Designing a minibinder against a Geosporobacter GNAT acetyltransferase domain

The chemical problem at this site was to cover a β-sheet face on which greasy and charged groups lay side by side. On the target, a Geosporobacter acetyltransferase (GNAT) domain-containing protein, exposed isoleucines and tyrosines sat among lysines, arginines and acidic loops, so a binder had to bury nonpolar surface without stranding charges. Every structure and effect on binding described here came from computation, and none was measured.

Target sequence: MLPIYTKNKGRETFPITEKINASKLMNFVKALQDITRYKFHCQVYTKNIGNIWSFKYTALNKILITISFHDDFHEDDSYIYIQDFIFPKSCREKKIDQKALRLFLQYFQSLNFDRIRFRLDKEDNRILCQHFPFKQTHSEEASMSLKTVFIPHNADSSF

Starting binder sequence: MTAYEKGIAIYDSVAPGWSDDDRNILDALKAQLKMAEYDGKSEKYKQKVLNRIEELVEEVRAR

A model of the two together, with the target as the first chain:
Amino acid sequence: MLPIYTKNKGRETFPITEKINASKLMNFVKALQDITRYKFHCQVYTKNIGNIWSFKYTALNKILITISFHDDFHEDDSYIYIQDFIFPKSCREKKIDQKALRLFLQYFQSLNFDRIRFRLDKEDNRILCQHFPFKQTHSEEASMSLKTVFIPHNADSSF
Amino acid sequence: MTAYEKGIAIYDSVAPGWSDDDRNILDALKAQLKMAEYDGKSEKYKQKVLNRIEELVEEVRAR
């Protein structure tokens, strides 16, 4: 299976914008594999309504990263919305989830996204977010500005 | 009724049989509407998001 494929029936195109395209999605998959040593795949799902793209990064049938991307960035507020960031307990004990999130933040910061929004509907997501400079915006979400935050390269650094 | 409250009502009316992928998109649109309320986006912006939610619901119901 190719590392990136479109799941949406009748659609065979990857997102094409200044900030998100097939090459950039592939580079992120490669970076995830380098850091975690897991084989990742990216499933792309989209709807014409709302110009929304959903990306599912999966490994070992047990790791799930789900993000959404809204293709209306002409409003000076580009963001990635993290819906799932799920790792098995053994990975979390080794801080692989923290390493993956650090990579995620660094990668999308390098692409000039304005912020990361993170869904807080699960306790594991709340615990993970506490290791990073997210600020809770309302009861179900936290966010982090990528314009003003320094994200250290070292996984042992604390925020 | 605020745009967020309208979006919640539409979301709650979703028929059984939605795929996980459709639910992910709907959840992202709901979250976008709540963010728009928190960030003070225009009513035009909020209405655009609400229209997209309605379009998704109609697509699913037509299956």
């Amino acid at each position: 299976m190719l590392p990136i494929y479109t799941k949406n029936k009748g659609r065979e195109t990857f997102p094409i914008t200044e900030k998100i395209n097939a090459s950039k999605l592939m580079n992120f998959v490669k970076a995830l594999q380098d850091i975690t040593r897991y084989k990742f795949h990216c499933q792309v799902y989209t709807k014409n309504i709302g110009n929304i793209w959903s990306f599912k990064y999966t490994a070992l049938n047990k790791i799930l990263i789900t993000i959404s991307f809204h293709d209306d960035f002409h409003e000076d507020d580009s963001y990635i919305y993290i819906q799932d960031f799920i790792f098995p307990k053994s990975c979390r004990e080794k801080k692989i989830d923290q390493k993956a999130l650090r990579l995620f933040l660094q990668y999308f910061q390098s692409l000039n996204f304005d912020r990361i929004r993170f869904r807080l509907d699960k306790e594991d997501n709340r615990i993970l977010c506490q290791h990073f400079p997210f600020k809770q915006t309302h009861s179900e979400e936290a966010s982090m500005s990528l314009k003003t935050v320094f994200i250290p390269h070292n996984a042992d650094s604390s925020f | 009724m605020t745009a967020y409250e309208k979006g919640i009502a539409i979301y709650d009316s979703v028929a059984p049989g939605w795929s996980d992928d459709d639910r992910n998109i709907l959840d992202a649109l709901k979250a976008q509407l709540k963010m728009a309320e928190y960030d003070g986006k225009s009513e035009k912006y909020k209405q655009k998001v609400l229209n997209r939610i309605e379009e998704l619901v109609e697509e699913v119901r037509a299956r």

The 63-residue binder was modelled with its second helix across the sheet and its third helix beside target Lys47, Ile49 and Asp72. Each round altered the parent sequence, meaning the best design up to that point.

Round 1. D39Y with K41E was predicted to be severely damaging. Binder Asp39, on the second helix, had paired with target Arg115 while lying close to the like charge of target Asp77, and binder Lys41, in the following loop, had paired with Asp77. Tyrosine removed one charge and glutamate reversed the other, plausibly setting acid against acid. The variant had no reliable placement on the target, so this remained an inference.

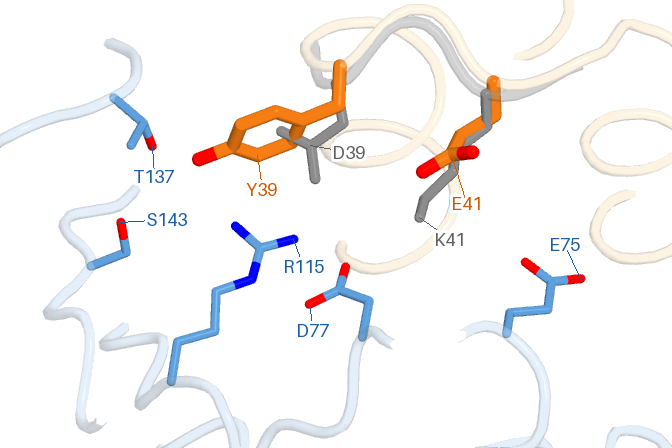
D39Y and K41E laid onto the parent's pose near target Asp77 and Arg115, with old side chains gray, new ones orange and target residues blue. Each close-up shows one of several predicted models, with close polar atoms joined by dashes; the text follows the consensus of the predictions, so the two can differ.

Round 2. D27E with L56A was expected to give a far weaker binder. Binder Asp27, on the second helix, had formed a salt bridge with target Arg119, and binder Leu56, on the third, had rested against target Lys47 and Ile49. Glutamate kept the charge but lengthened its reach, while alanine gave up most of a nonpolar side chain. No dependable pose emerged, and either change could have been responsible.

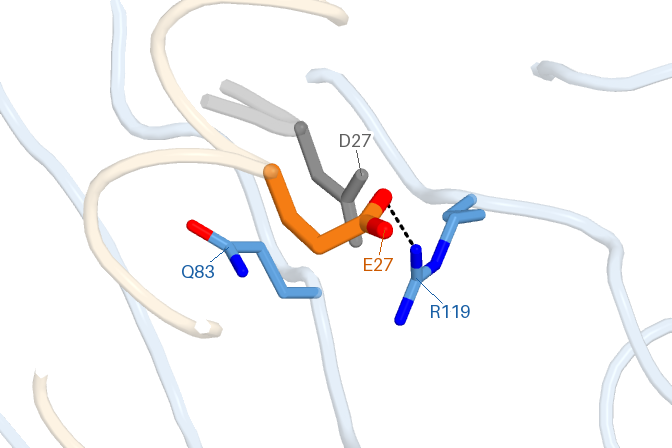
D27E beside target Gln83 and Arg119.

Round 3. I25Y with D39Q was expected to hurt badly. Binder Ile25, on the second helix, had nestled among target Tyr45, Lys47 and Ile52, where a long aromatic ring may not have fitted. Glutamine at binder position 39 also removed the charge that had paired with target Arg115. The model could not settle on a binding arrangement.

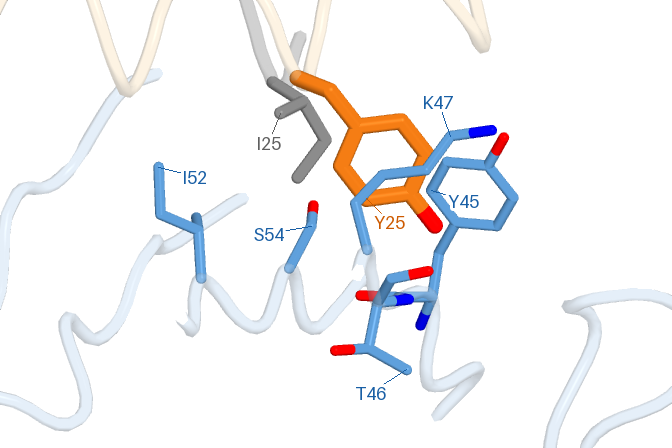
I25Y laid onto the parent's pose among target Tyr45, Lys47 and Ile52.

Round 4. R52D with R63Q was predicted to be highly damaging. Binder Arg52, on the third helix, had leaned on target Ile49 and paired with target Asp72. Aspartate still touched Ile49 but lost the salt bridge. At the binder's C-terminus, glutamine removed a positive charge near target Lys47 and found no lasting partner. The binder shifted, and its Ile25 and Lys34 lost contact with target Ile52 and His138, respectively. The charge reversal facing Asp72 seemed the likelier cause.

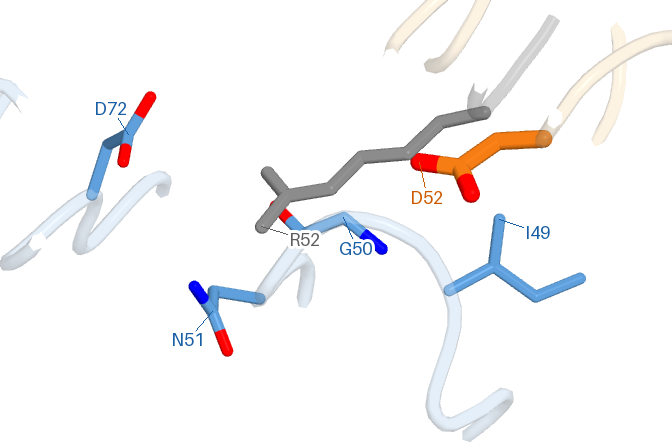
R52D near target Ile49 and Asp72.

Round 5. A28K with L29I was expected to yield a much weaker binder. Binder Ala28, in the middle of the second helix, had only grazed target Ser68, His70, Tyr81 and Gln83, and binder Leu29 had lain against target Ile52. Lysine may have been too long and too charged for that sheltered spot, and β-branched isoleucine generally suits helices less well than leucine. There was no trustworthy pose in which to check either idea.

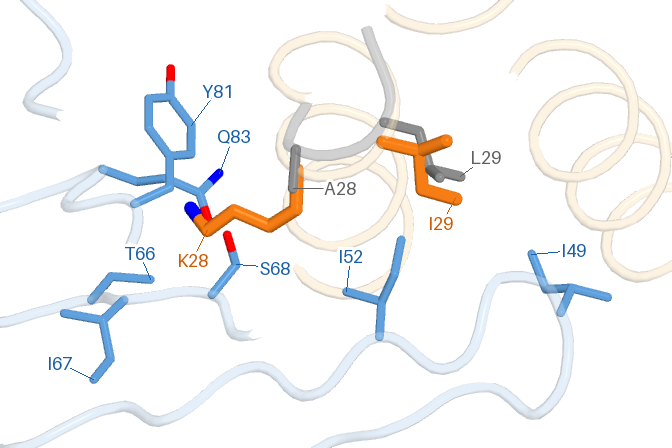
A28K and L29I laid onto the parent's pose near target Ile52, Ser68, Tyr81 and Gln83.

Round 6. N24Y with M35Y, both on the second helix, was expected to hurt. Binder Tyr24 kept the backbone hydrogen bond that asparagine had made with target Gln83, and added packing on target Thr66, Gln83 and Asp84 and a hydrogen bond to Asp84. Binder Met35 had lain across target Tyr79, Arg115 and Arg117. Tyrosine there stayed against the arginines and hydrogen-bonded to Arg115 but left Tyr79, while binder Asp39 lost its salt bridge to Arg115. The added contacts apparently did not repay these losses.

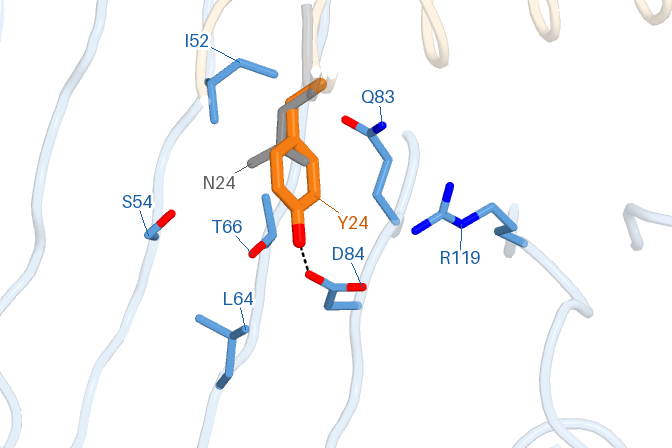
N24Y beside target Thr66, Gln83 and Asp84.

Round 7. A28G with L29I was predicted to be very damaging, and the complex could not be modelled reliably. Glycine removed the binder methyl group near target Ser68 and Tyr81 and could have loosened the helix. Isoleucine again replaced the binder leucine that had met target Ile52. Because rounds 5 and 7 shared L29I, that change alone might have explained both results.

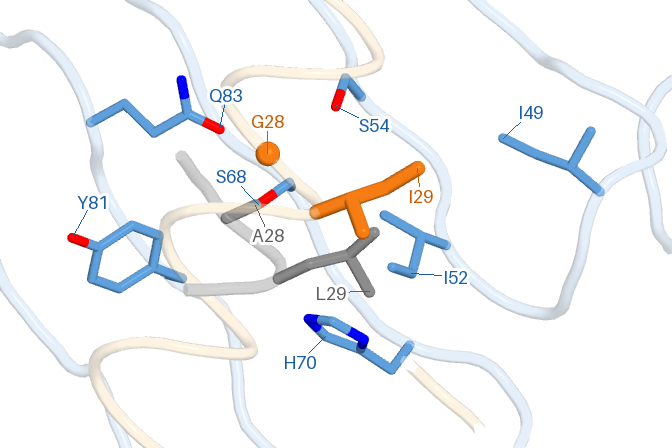
A28G and L29I near target Ile52, Ser68, His70 and Tyr81.

Round 8. K41N with E59R was expected to hurt severely. Asparagine could not replace the salt bridge from binder Lys41 to target Asp77. Binder Glu59, on the third helix, had paired with target Lys47, so arginine presumably brought repulsion to a lysine already close to binder Arg63. No credible pose was found.

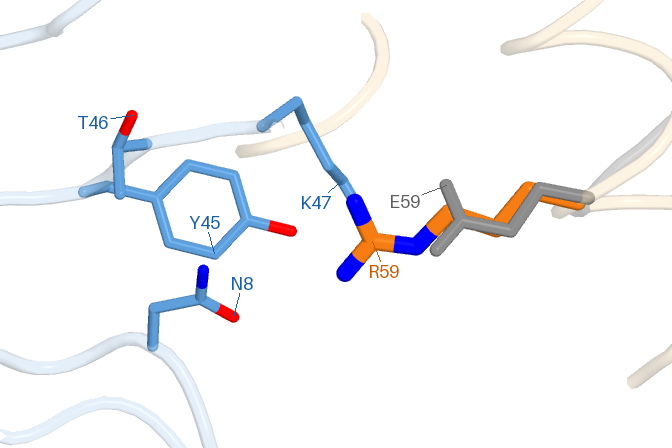
E59R laid onto the parent's pose near target Tyr45 and Lys47.

Round 9. D20Y with K34E was expected to produce a weaker binder. Binder Asp20, at the start of the second helix, had lacked a stable partner, whereas tyrosine reached target Ile63 and hydrogen-bonded to target Asp84. Further along, binder Lys34 had touched target His138 and paired with target Glu140, but glutamate held neither. Binder Ile25 also slipped off target Ile52. Putting an acid opposite Glu140 probably cost more than the tyrosine supplied.

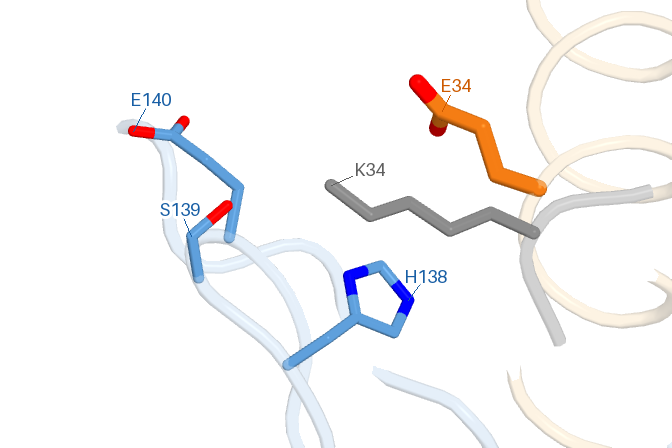
K34E beside target His138, Ser139 and Glu140.

Round 10. D22Y with E55D was predicted to be damaging. Binder Asp22, early in the second helix, had hydrogen-bonded to target Tyr45 and paired with target Lys47, and tyrosine made no persistent contact in its place. On the binder's third helix, shortening Glu55 to aspartate ended its contact with target Ile49, probably for lack of reach. Binder Asp21 and Ile25 also let go of target Lys7 and Ile52, respectively.

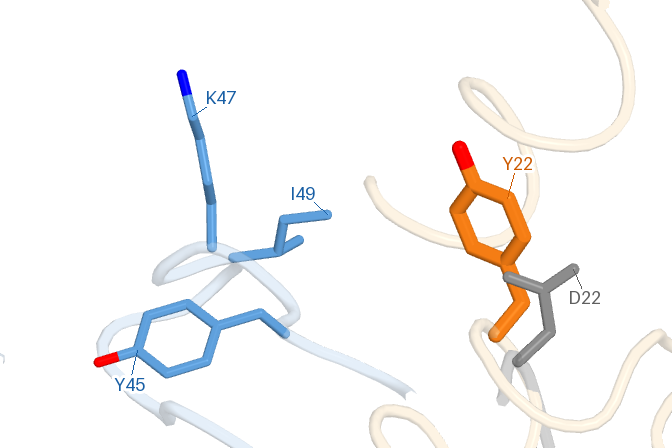
D22Y near target Tyr45, Lys47 and Ile49.

Round 11. N24A with M35D was expected to give a far weaker binder, and no convincing pose remained. Binder Asn24 had bonded to target Gln83 through a backbone hydrogen bond, so the cost of trimming it was unclear. Aspartate at binder position 35 might have seemed a match for target Arg115 and Arg117, but it lacked the long chain with which methionine had covered them and target Tyr79.

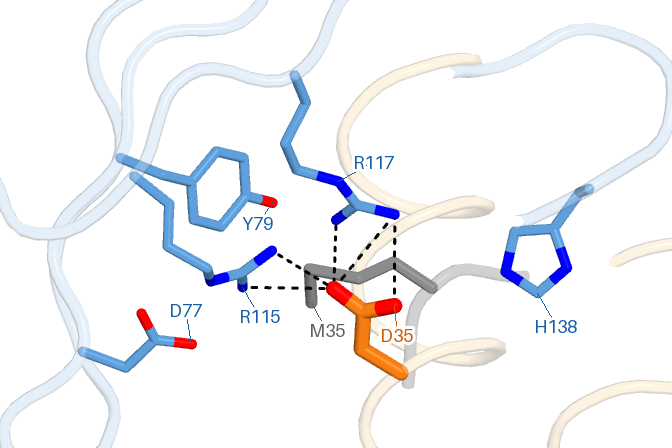
M35D near target Tyr79, Arg115 and Arg117.

Round 12. M35R with E55Q was predicted to be advantageous. Like methionine, binder Arg35 lay against target Arg117, and it also formed a salt bridge with target Glu141, which may have offset the positive charges of Arg115 and Arg117 nearby. Binder Gln55 kept glutamate's length and its contact with target Ile49. Binder Lys30 gained a salt bridge to target Glu140, binder Lys41 switched from target Asp77 to Asp76, and binder Tyr45 hydrogen-bonded to Asp76. Binder Asp39 moved away from both target Asp77 and Arg115. Neither change was tested alone, and both entered the parent sequence.

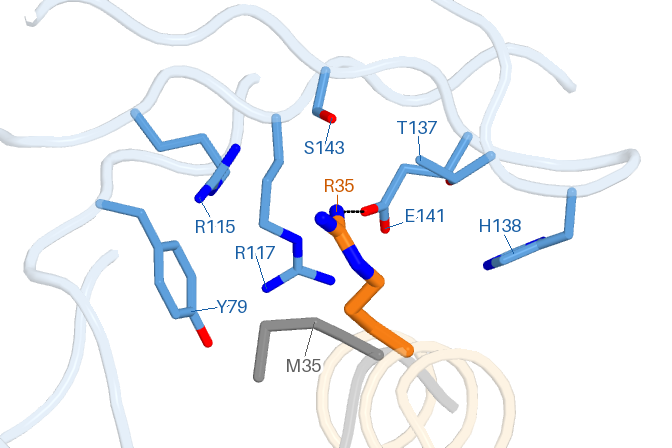
M35R among target Tyr79, Arg115, Arg117 and Glu141.

Round 13. A28L with R35H was expected to hurt. Where alanine had hardly met the sheet, binder Leu28 pressed on target Ile52, Ser54 and Ser68. Binder His35 contacted target Tyr79, Tyr81 and Arg117, but held target Glu141 by a hydrogen bond instead of a salt bridge. Binder Asp21, Asp22 and Asn24 lost their polar links to target Lys56, Tyr45 and Gln83, respectively. Leucine may have pried up that end of the helix, although the lost charge at position 35 could also have mattered.

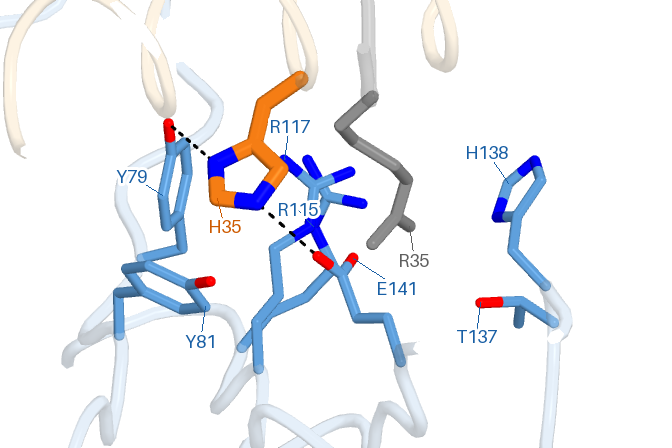
R35H near target Tyr79, Tyr81, Arg117 and Glu141.

Round 14. A28G with Q55L was predicted to be heavily damaging. Binder Ala28 had lightly brushed target Ser68, Tyr81 and Gln83, and binder Gln55 had rested on target Ile49, a reasonable neighbor for leucine. These contacts did not explain why the variant had no reliable pose. Glycine had now twice accompanied a large predicted loss, hinting that alanine's support for the helix mattered.

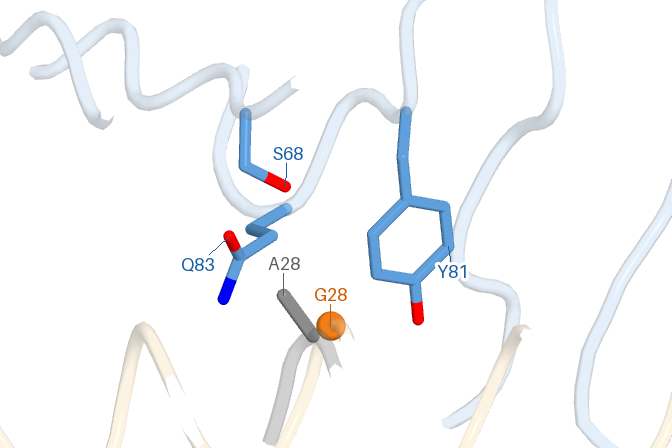
A28G laid onto the parent's pose near target Ser68, Tyr81 and Gln83.

Round 15. Q32R with Y38E, both on the second helix, was expected to give a stronger binder. Binder Gln32 had contacted target His70. Arginine kept that hydrogen bond, added one to target Tyr79, lay against target Phe73 and Tyr79, and paired with target Asp76, a setting suited to its flat, charged tip. Binder Tyr38 had touched target Thr137 and His138 and bonded to the Thr137 backbone. Glutamate stayed against His138 and hydrogen-bonded to the backbone and side chain of target Ser139. Binder Ile25 gained target Ile49 and binder Arg35 bonded to Tyr79, though some contacts lapsed, including binder Leu29 with target Ile52. The changes shared the credit and were carried into the parent sequence.

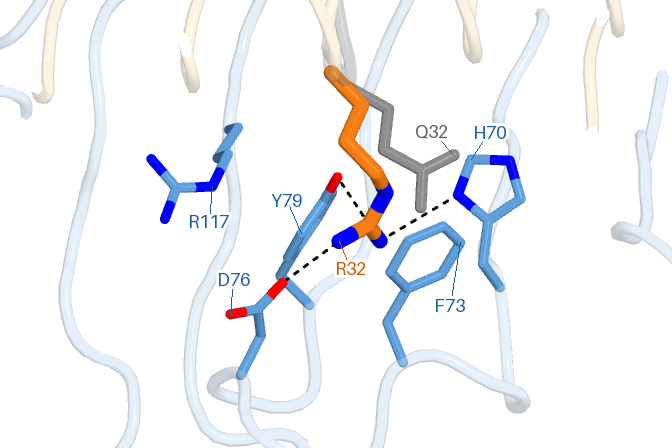
Q32R among target His70, Phe73, Asp76 and Tyr79.

Round 16. D20E with R63Q was predicted to be tolerated, with no clear gain or loss. Binder Glu20 reached target Lys56 for a salt bridge that aspartate had not made. Binder Arg63 had hydrogen-bonded to target Tyr45 while sitting near the like charge of target Lys47, and glutamine bonded to Lys47 instead. Binder Ile25, however, left target Ile49 and Ile52, so the trades may have cancelled. The parent sequence was retained. This tolerance of R63Q, albeit in a different background, pointed further toward R52D as the trouble in round 4.

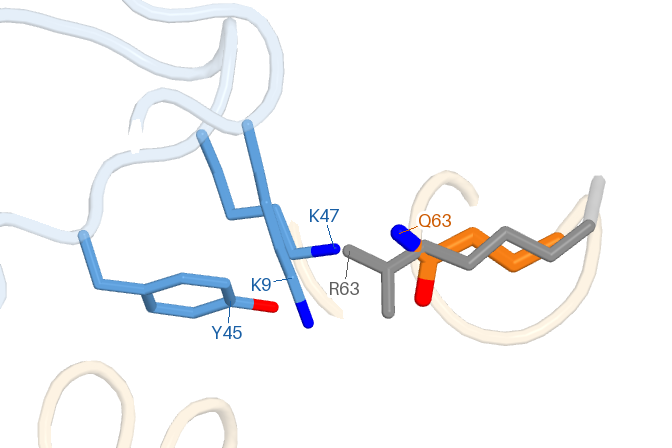
R63Q near target Lys9, Tyr45 and Lys47.

Round 17. D20E with E38H was expected to hurt greatly. Binder Glu38 had touched target His138 and hydrogen-bonded to target Ser139, and histidine probably could not reproduce that carboxylate's geometry, although no dependable pose was available to show it. D20E, at a binder position with no regular partner in the parent, had been tolerated alongside R63Q, making E38H the main suspect.

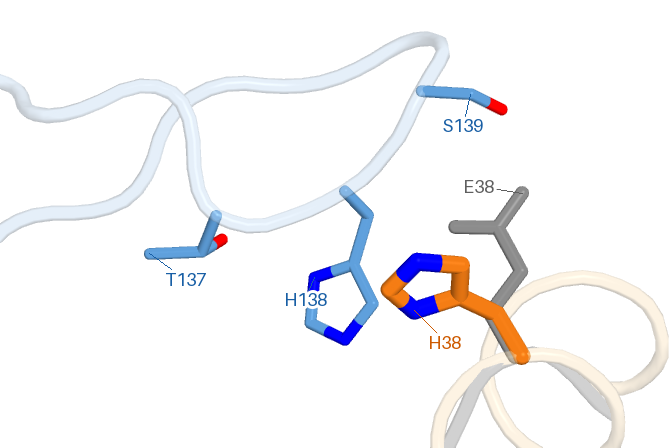
E38H laid onto the parent's pose beside target Thr137, His138 and Ser139.

The best design overall was the one from round 15, carrying Q32R, M35R, Y38E and E55Q. It had a confidently modelled interface and was predicted to be a far stronger binder than the starting design.

Final binder sequence: MTAYEKGIAIYDSVAPGWSDDDRNILDALKARLKRAEEDGKSEKYKQKVLNRIEQLVEEVRAR

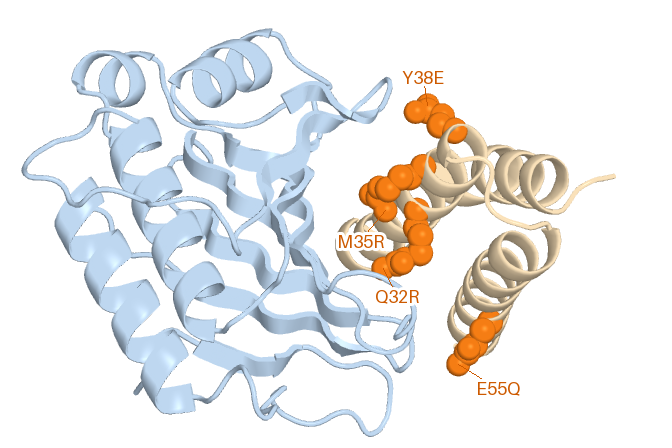
The final complex, with the target pale blue, the binder pale orange and side chains that differ from the start shown as orange spheres.

The predictions favored a compact nonpolar patch flanked by well-matched polar groups, although paired changes left each individual preference tentative. Binder Ile25 and Leu56 covered the area around target Ile49 and Ile52, and alanine remained the best option seen at binder position 28. Long, basic side chains suited binder positions 32 and 35, where arginine could lie along aromatic or arginine neighbors and still reach target Asp76 or Glu141. Glutamate suited binder position 38, opposite target Ser139.

Around these, the favored design kept binder acids at 21 and 27 for target Lys7 and Arg119, and Asp22 for a hydrogen bond to target Tyr45. It kept binder bases at 34, 41, 48 and 52 for target Glu140, Asp76, Glu75 and Asp72, respectively, with the third helix also covering target Phe73. Binder positions 20 and 63 appeared more forgiving. The predictions argued against reversing charges in established salt bridges, placing glycine or bulk at binder position 28, shortening the side chain at 35, and adding tyrosines along the second helix merely to enlarge the contact surface.